# Antibody Fv design against a Pseudomonas rhodanese domain-containing protein

Target sequence: MPPIFLALSFFSVAATAAEVDQQAAVAALEKPQAVLIGIDTRETFADSALPDTRHLSLEDVTTKVPEVAPDKNTPIVLYAASARRSSIAQDSLTALGYRQVINGGSYYGLKKALQQDEAQN

Starting Fv, with heavy (HC) and light (LC) chains each numbered sequentially: VH: EVQLVESGGGLVQPGGSLKLSCAASGFSISGTPMNWVRQAPGKGLEWVARIERYEDIIDTYYADSVKDRFTISRDDSKNTAYLQMNNLKTEDTAVYYCARTQVLYYTYFDYWGQGTLVTVSS VL: QTVVTQEPSLTVSPGGTVTLTCGSSTGAIRTLYSANWVQQKPGQAPRGLIGSTSYRVSGTPARFSGSLLGGKAALTLSGVQPEDEAEYYCLLPRVSYTVFGGGTKLTVL

A model of the two together, with the target as the first chain:
């Protein structure tokens, strides 16, 4: 039996590198049901975190997210020590069927964006 | 046991200066945001300032009513927060509390000191 | 500037139930605008009761509960005791500032 020769199927949808979108993150956090999730932030930001952060580990995010956002239409804003960690978490939650997962990027980057928004209010 | 003890209050004339201290025990002051909150006689609570740390960066925040006159600081080796108050006004007369904010699981104020009285009067 | 609004005073009988409310001029209580509740008994320092709208701080009696009510934060006391007579402050711990409400004086008669 000859082996199956598969033409390399190009996933024409390249896994979009989850991009940081601070403006979308700030806008999403104005919604009443939005949830702010810090990835690995318990270990990294023991002495400082953004207000109302729900802390999840990258290893547990897919199993624990229903505890903080059971509705898959919940707007979720992510941050971490680095944009790479928040991008990995974004991809994982999107794959689980969450429809509004916004990459807030790094802690300090998102913090500054939120502070700028507070100054305009 | 967590304790916060304020000191340095007293009577001062308008335009004068005072430095308040908040000595902490039972936890490391470098590990949590610290706040000053004041209460004028017969009035409600008013937030004054916060100091917090992210890695080696110290961030400070002030109420508009005290900005440019008050400076919050801390000395981690003494486990003490400070409030330097300059150009004091009669409306600065209050009991000054220090208070700890927790941010790890939930955001909340948990421990408060007993307060120190500052009276600004001619 | 954000304004936090609370009832100036409320009265409740011992054993009764009372709900205090907390509204923000910036809109509904939500993430980044969640409520903390602080109790201050006459002549005493303040004490933390509730954080993040509904989390009871360690040592807060179970008769205190925090919730949302129509876009406002609510503090409900069930089975009120005489020692609950106090001033109750709502506050919002924002990123760059914290703002206190004017406080609700609770009288237990």
């Amino acid at each position: 039996m000859p082996p199956i020769f598969l033409a390399l199927s190009f996933f024409s949808v390249a896994a979009t590198a989850a991009e940081v979108d601070q403006q979308a993150a700030v806008a999403a956090l104005e919604k009443p049901q939005a949830v702010l999730i810090g990835i690995d932030t318990r270990e990294t930001f023991a002495d400082s975190a953004l207000p109302d952060t729900r802390h999840l580990s990258l290893e547990d995010v897919t199993t624990k997210v229903p505890e903080v956002a059971p509705d898959k239409n919940t707007p979720i804003v992510l941050y971490a020590a680095s944009a790479r960690r928040s991008s990995i978490a974004q991809d994982s939650l999107t794959a689980l069927g969450y429809r509004q997962v916004i990459n807030g990027g790094s802690y300090y980057g998102l913090k500054k964006a939120l502070q700028q928004d507070e100054a305009q209010n | 046991e967590v304790q916060l003890v304020e000191s340095g209050g007293g009577l001062v004339q308008p335009g004068g200066s005072l430095k308040l201290s908040c000595a902490a025990s039972g936890f490391s002051i470098s590990g949590t945001p610290m706040n000053w909150v004041r209460q004028a006689p017969g009035k409600g609570l008013e937030w004054v300032a916060r100091i917090e740390r992210y890695e080696d960066i110290i961030d400070t925040y002030y109420a508009d009513s005290v900005k440019d006159r008050f400076t919050i600081s801390r000395d981690d080796s003494k486990n003490t927060a400070y409030l330097q108050m300059n150009n004091l006004k009669t409306e600065d007369t209050a009991v000054y509390y220090c208070a700890r904010t927790q941010v790890l699981y939930y955001t909340y104020f948990d421990y408060w000191g007993q307060g120190t009285l500052v009276t600004v009067s001619s | 500037q954000t304004v936090v609004t609370q009832e100036p005073s409320l009265t409740v009988s011992p054993g009764g139930t009372v709900t205090l409310t907390c509204g923000s001029s910036t809109g509904a209580i939500r993430t980044l605008y969640s409520a903390n509740w602080v109790q201050q008994k006459p002549g005493q320092a303040p004490r933390g009761l509730i954080g993040s709208t509904s989390y009871r701080v360690s040592g807060t009696p179970a008769r205190f509960s925090g919730s949302l009510l129509g876009g406002k934060a609510a503090l409900t006391l069930s089975g009120v005791q005489p020692e609950d007579e106090a001033e109750y402050y709502c506050l919002l711990p924002r990123v760059s500032y914290t703002v206190f409400g004017g406080g609700t004086k609770l009288t237990v008669l």

All structures and binding outcomes here are computed predictions, not measurements.

## Trial 1: LC L32G

LC L32, in CDR-L1, rests against target L29, P51 and L114, and its backbone hydrogen-bonds to target D52. The L32G variant is predicted to bind less strongly than the starting design, which remains the incumbent.

Glycine only grazes target P51 and D52, and contacts from HC D59 and V103 are also lost. Removing leucine from a hydrophobic patch is a plausible cost in this background.

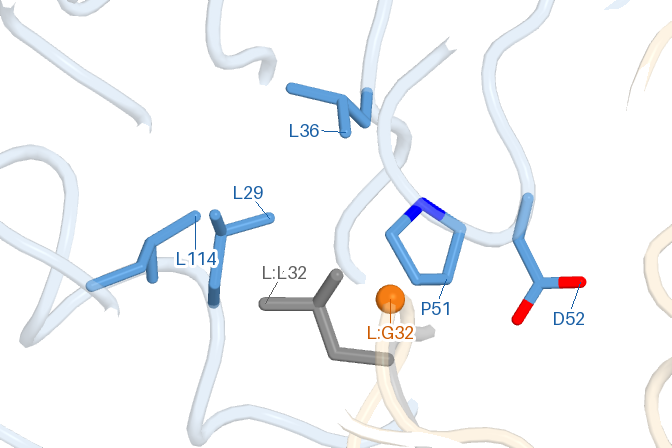
LC L32G near target L29, P51, D52 and L114, with the old side chain in gray, the new residue in orange and target residues in blue. Each close-up shows one of several predicted models, with close polar atoms joined by dashes; the text goes by what most predictions agree on, which may be fewer bonds.

## Trial 2: HC V103L

HC V103, in CDR-H3, touches target A49 and hydrogen-bonds through its backbone to target H55. Predicted binding after V103L is about the same, so valine stays.

Leucine reaches target S48 as well as A49 but gives up the H55 bond. The gain and loss may cancel.

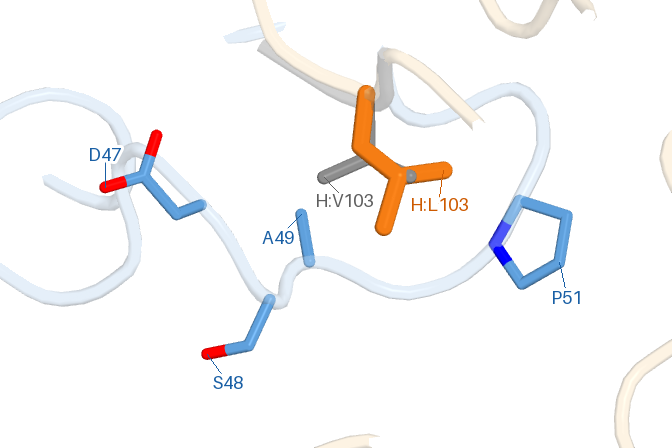
HC V103L beside target D47, S48, A49 and P51.

## Trial 3: HC L104F

HC L104, in CDR-H3, lies against target R42, with a backbone hydrogen bond to target H55. Comparing L104F with the incumbent, the predicted advantage goes to the variant, which is carried forward.

Phenylalanine still meets R42, though the H55 bond drops out. In CDR-H2, HC R53 gains a backbone bond with target S48, and HC Y54 and E55 engage target D47. The larger ring may help indirectly, by changing how the neighboring loop sits.

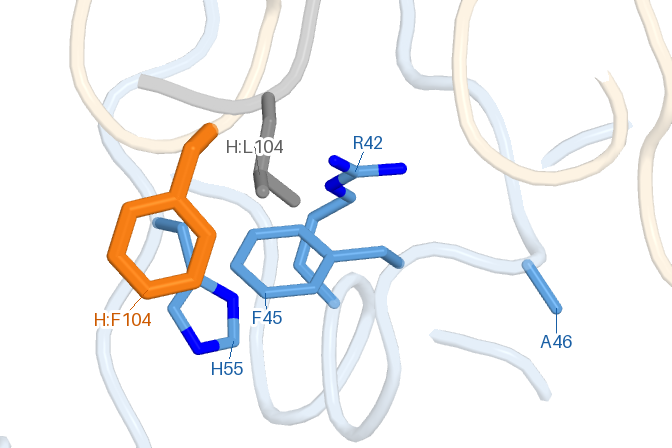
HC L104F with target R42, F45, A46 and H55.

## Trial 4: HC R53K

HC R53, in CDR-H2, forms a salt bridge with target D47 and hydrogen-bonds to the backbone of target A46 and S48. The prediction for R53K is enhanced binding, and it becomes the incumbent.

Lysine keeps only the backbone-to-backbone bond with S48. Meanwhile HC Y105 settles against target V68, and HC F104 leaves target R42. The local losses do not explain the gain, though they suggest that the D47 salt bridge is dispensable.

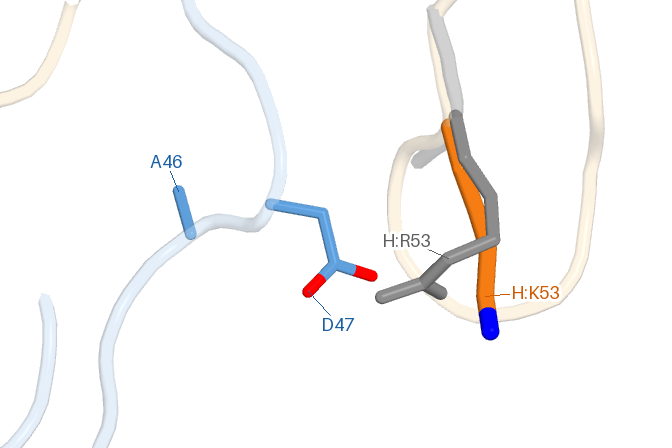
HC R53K next to target A46 and D47.

## Trial 5: HC F104I, HC T107S and LC P93E

In CDR-H3, HC F104 now contacts target F45 and H55, and HC T107 hydrogen-bonds to the backbone of target D52. LC P93, in CDR-L3, just brushes target P51. Versus the incumbent, this variant is predicted to be a far weaker binder, and it is dropped.

Isoleucine meets target A46 and bonds to H55 through its backbone, serine loses the D52 bond, and glutamate finds no real partner. HC Y105 also stops packing against target R54 and V68. A loosened CDR-H3 or an unpaired charge could be responsible, but no single mutation can be blamed.

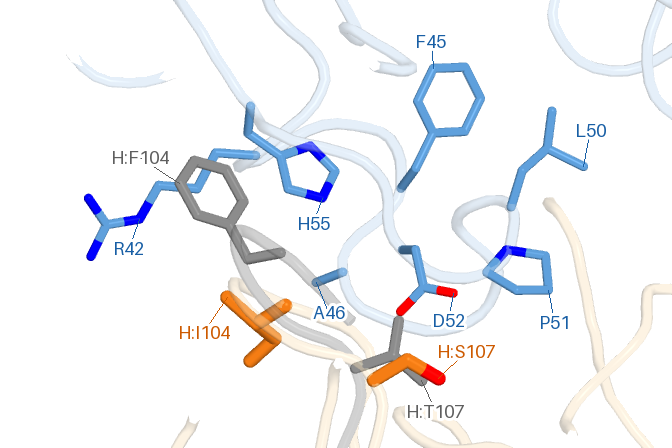
HC F104I and HC T107S with target F45, A46, P51, D52 and H55.

## Trial 6: HC Y105D

HC Y105, in CDR-H3, lies against target R54 and V68, and its backbone hydrogen-bonds to R54. The Y105D variant is expected to bind less strongly, so tyrosine is kept.

Aspartate trades these contacts for a salt bridge with target R42, and LC L32 loses its hold on target P51 and D52. The new charge pair apparently cannot replace the ring's broad packing surface.

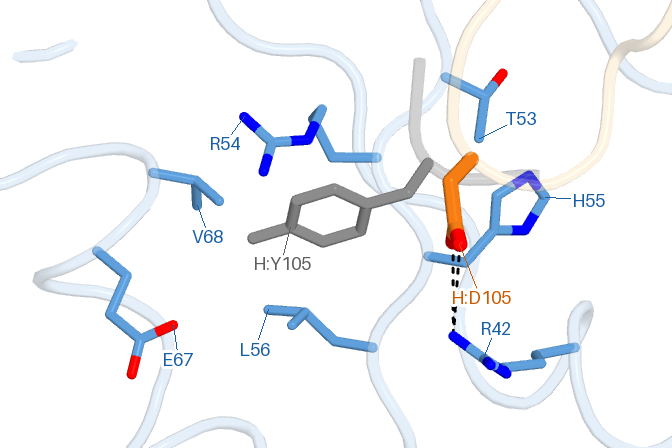
HC Y105D among target R42, R54, H55 and V68.

## Trial 7: HC F104Q, LC L32Y and LC S34K

HC F104 touches target F45 and H55. In CDR-L1, LC L32 covers target L29, P51 and L114, and both it and LC S34 hydrogen-bond to target D52. Modelled binding after these mutations is about the same, and none is kept.

The binding pose shifts. Glutamine stays against H55, tyrosine covers L29 and L114 while hydrogen-bonding to target E30 and P51, and lysine forms a salt bridge with D52. New polar contacts may offset lost packing, but the individual effects cannot be separated.

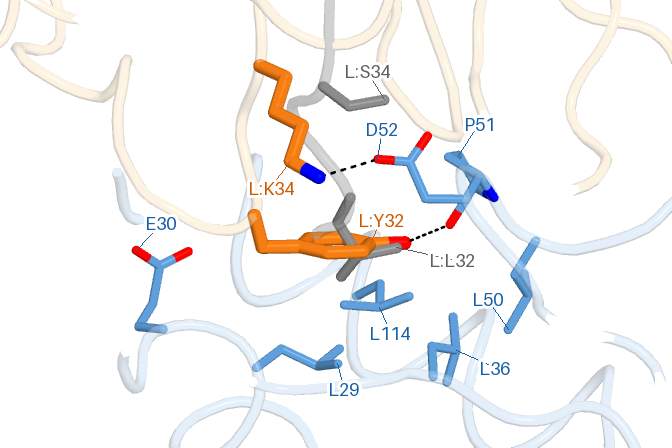
LC L32Y and LC S34K with target L29, E30, P51, D52 and L114.

## Trial 8: HC T32S

HC T32, in CDR-H1, has no consistent contact with the target. T32S against the incumbent is a predicted tie, and threonine stays.

Serine also makes no lasting contact, so the missing methyl group probably matters little.

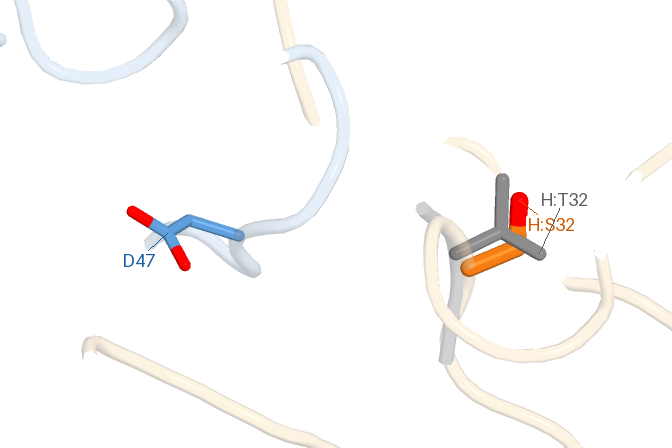
HC T32S shown with target D47.

## Trial 9: HC G31D, LC L32G and LC P93V

HC G31, in CDR-H1, grazes target D47, and LC P93 grazes target P51. LC L32 covers target L29, P51 and L114 and bonds through its backbone to target D52. The combination is predicted to enhance binding and becomes the incumbent.

Glycine keeps the D52 backbone bond, unlike in trial 1. Valine remains at the edge of P51, and aspartate sits near the like-charged D47, normally an unfavorable arrangement. Elsewhere, HC Y106 gains a hydrogen bond to target R54, and LC V95 reaches target K111.

These indirect gains may explain the result, but no single mutation can take the credit. The effect of LC L32G seems to depend on context, which here also includes HC L104F and R53K.

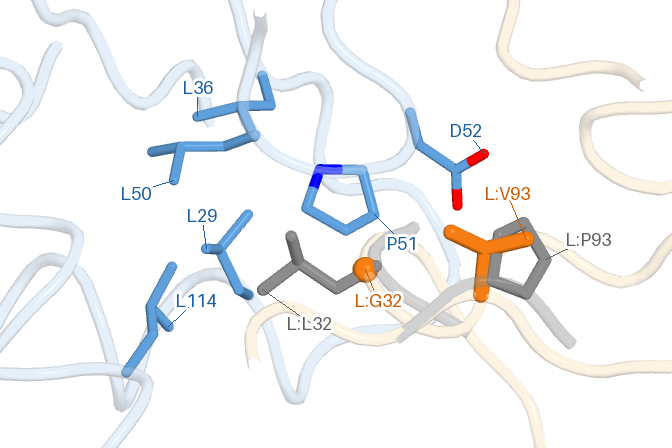
LC L32G and LC P93V near target L29, P51, D52 and L114.

## Trial 10: LC S34T

LC S34 hydrogen-bonds to target D52 through both backbone and side chain. Versus the incumbent, S34T is modelled as a much weaker binder, so serine remains.

Threonine presses against target P51 and D52 without those bonds. The bonds from LC G32 to target D52 and from HC Y106 to target R54 also disappear. The added methyl group likely crowds a closely fitted polar site.

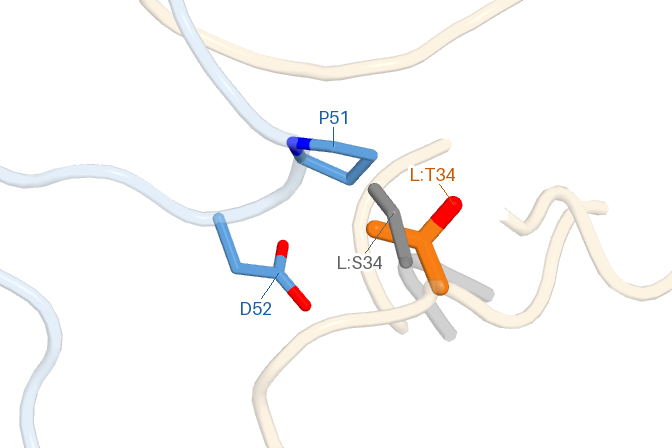
LC S34T beside target P51 and D52.

## Trial 11: HC Y54F

HC Y54, in CDR-H2, nestles among target F45, A81, Y107 and Y108. The Y54F variant is predicted to bind about as strongly, and the incumbent stands.

Phenylalanine keeps most of this packing, exchanging target F45 for A46. The ring therefore seems to matter more than the hydroxyl.

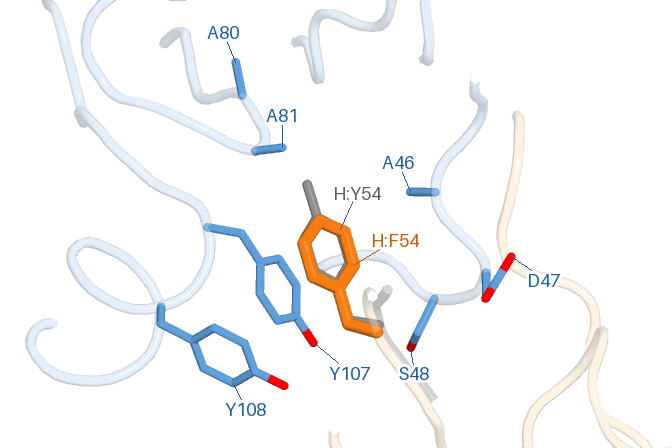
HC Y54F with target A46, A81, Y107 and Y108.

## Trial 12: HC T32S

In the current incumbent, HC T32 lightly touches target D47. Predicted binding after T32S is essentially unchanged, and the mutation is not kept.

Serine loses that faint contact, which probably contributes little.

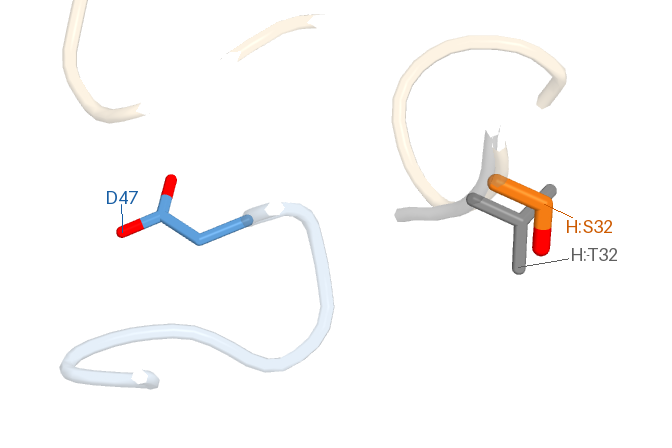
HC T32S in the vicinity of target D47.

## Trial 13: HC P33D

HC P33, in CDR-H1, makes only glancing contact with target D47. Set against the incumbent, P33D comes out about level in predicted binding, so proline stays.

Aspartate hydrogen-bonds to target S48, while HC E52 loses its own bond to that residue. This looks like an exchange of partners with no net benefit.

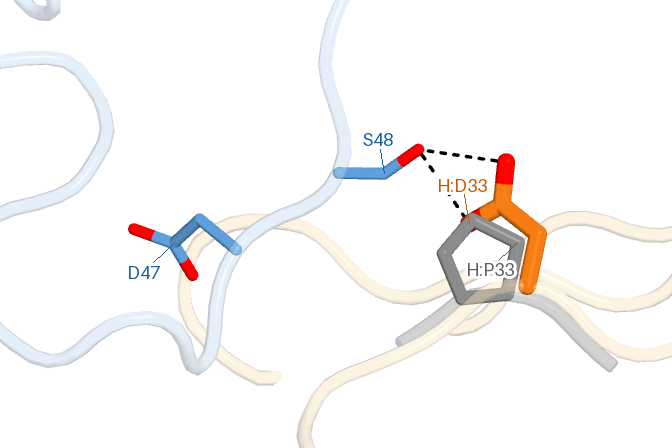
HC P33D next to target D47 and S48.

## Trial 14: LC S96K

LC S96, in CDR-L3, hydrogen-bonds to target E118 through its backbone and hydroxyl. The prediction for S96K is reduced binding, and the incumbent is retained.

Lysine keeps only the backbone bond and forms no salt bridge despite its opposite charge. HC E52 also loses contact with target S48. A short hydroxyl side chain probably fits E118 better than a long, flexible cation.

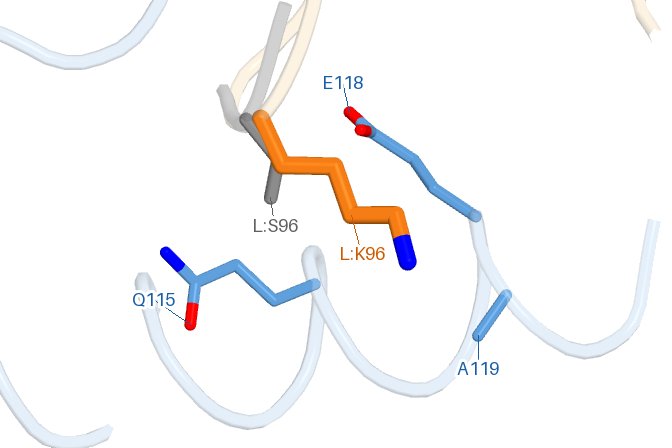
LC S96K with target Q115, E118 and A119.

## Final design

The best design is the trial 9 variant, carrying HC G31D, R53K and L104F with LC L32G and P93V. It is predicted to bind far better than the start, with a confidently modelled interface.

Final sequence: VH: EVQLVESGGGLVQPGGSLKLSCAASGFSISDTPMNWVRQAPGKGLEWVARIEKYEDIIDTYYADSVKDRFTISRDDSKNTAYLQMNNLKTEDTAVYYCARTQVFYYTYFDYWGQGTLVTVSS VL: QTVVTQEPSLTVSPGGTVTLTCGSSTGAIRTGYSANWVQQKPGQAPRGLIGSTSYRVSGTPARFSGSLLGGKAALTLSGVQPEDEAEYYCLLVRVSYTVFGGGTKLTVL

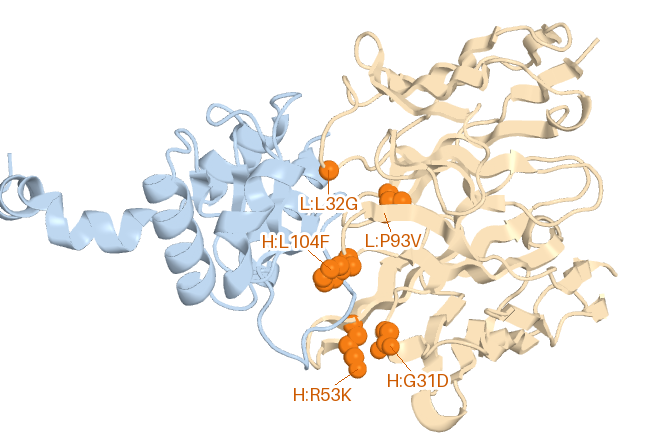
The final complex, with the target in pale blue, the binder in pale orange and side chains that differ from the start as orange spheres.

## What the predictions favor

The modelled interface centers on target S48 to H55. Target D52 takes hydrogen bonds from LC G32, S34 and S52 and from HC T107. The predictions favor serine over threonine at LC 34, with lysine tolerated in one combination. Along target R54, H55 and V68, they favor the aromatic run of HC F104, Y105 and Y106, although glutamine at HC 104 is tolerated in that same combination.

On the helical face, target Y107 and Y108 accept either tyrosine or phenylalanine at HC 54. Target K111 pairs with acidic HC E52 and D59, while LC R94 to Y97 surround target E118. Of these K111 and E118 partners, only LC 96 is varied, and there serine is preferred to lysine.

The predictions argue against crowding target D52 and against swapping a fitted ring or hydroxyl for a charge, as in HC Y105D and LC S96K. They support glycine at LC 32 only together with the other retained mutations.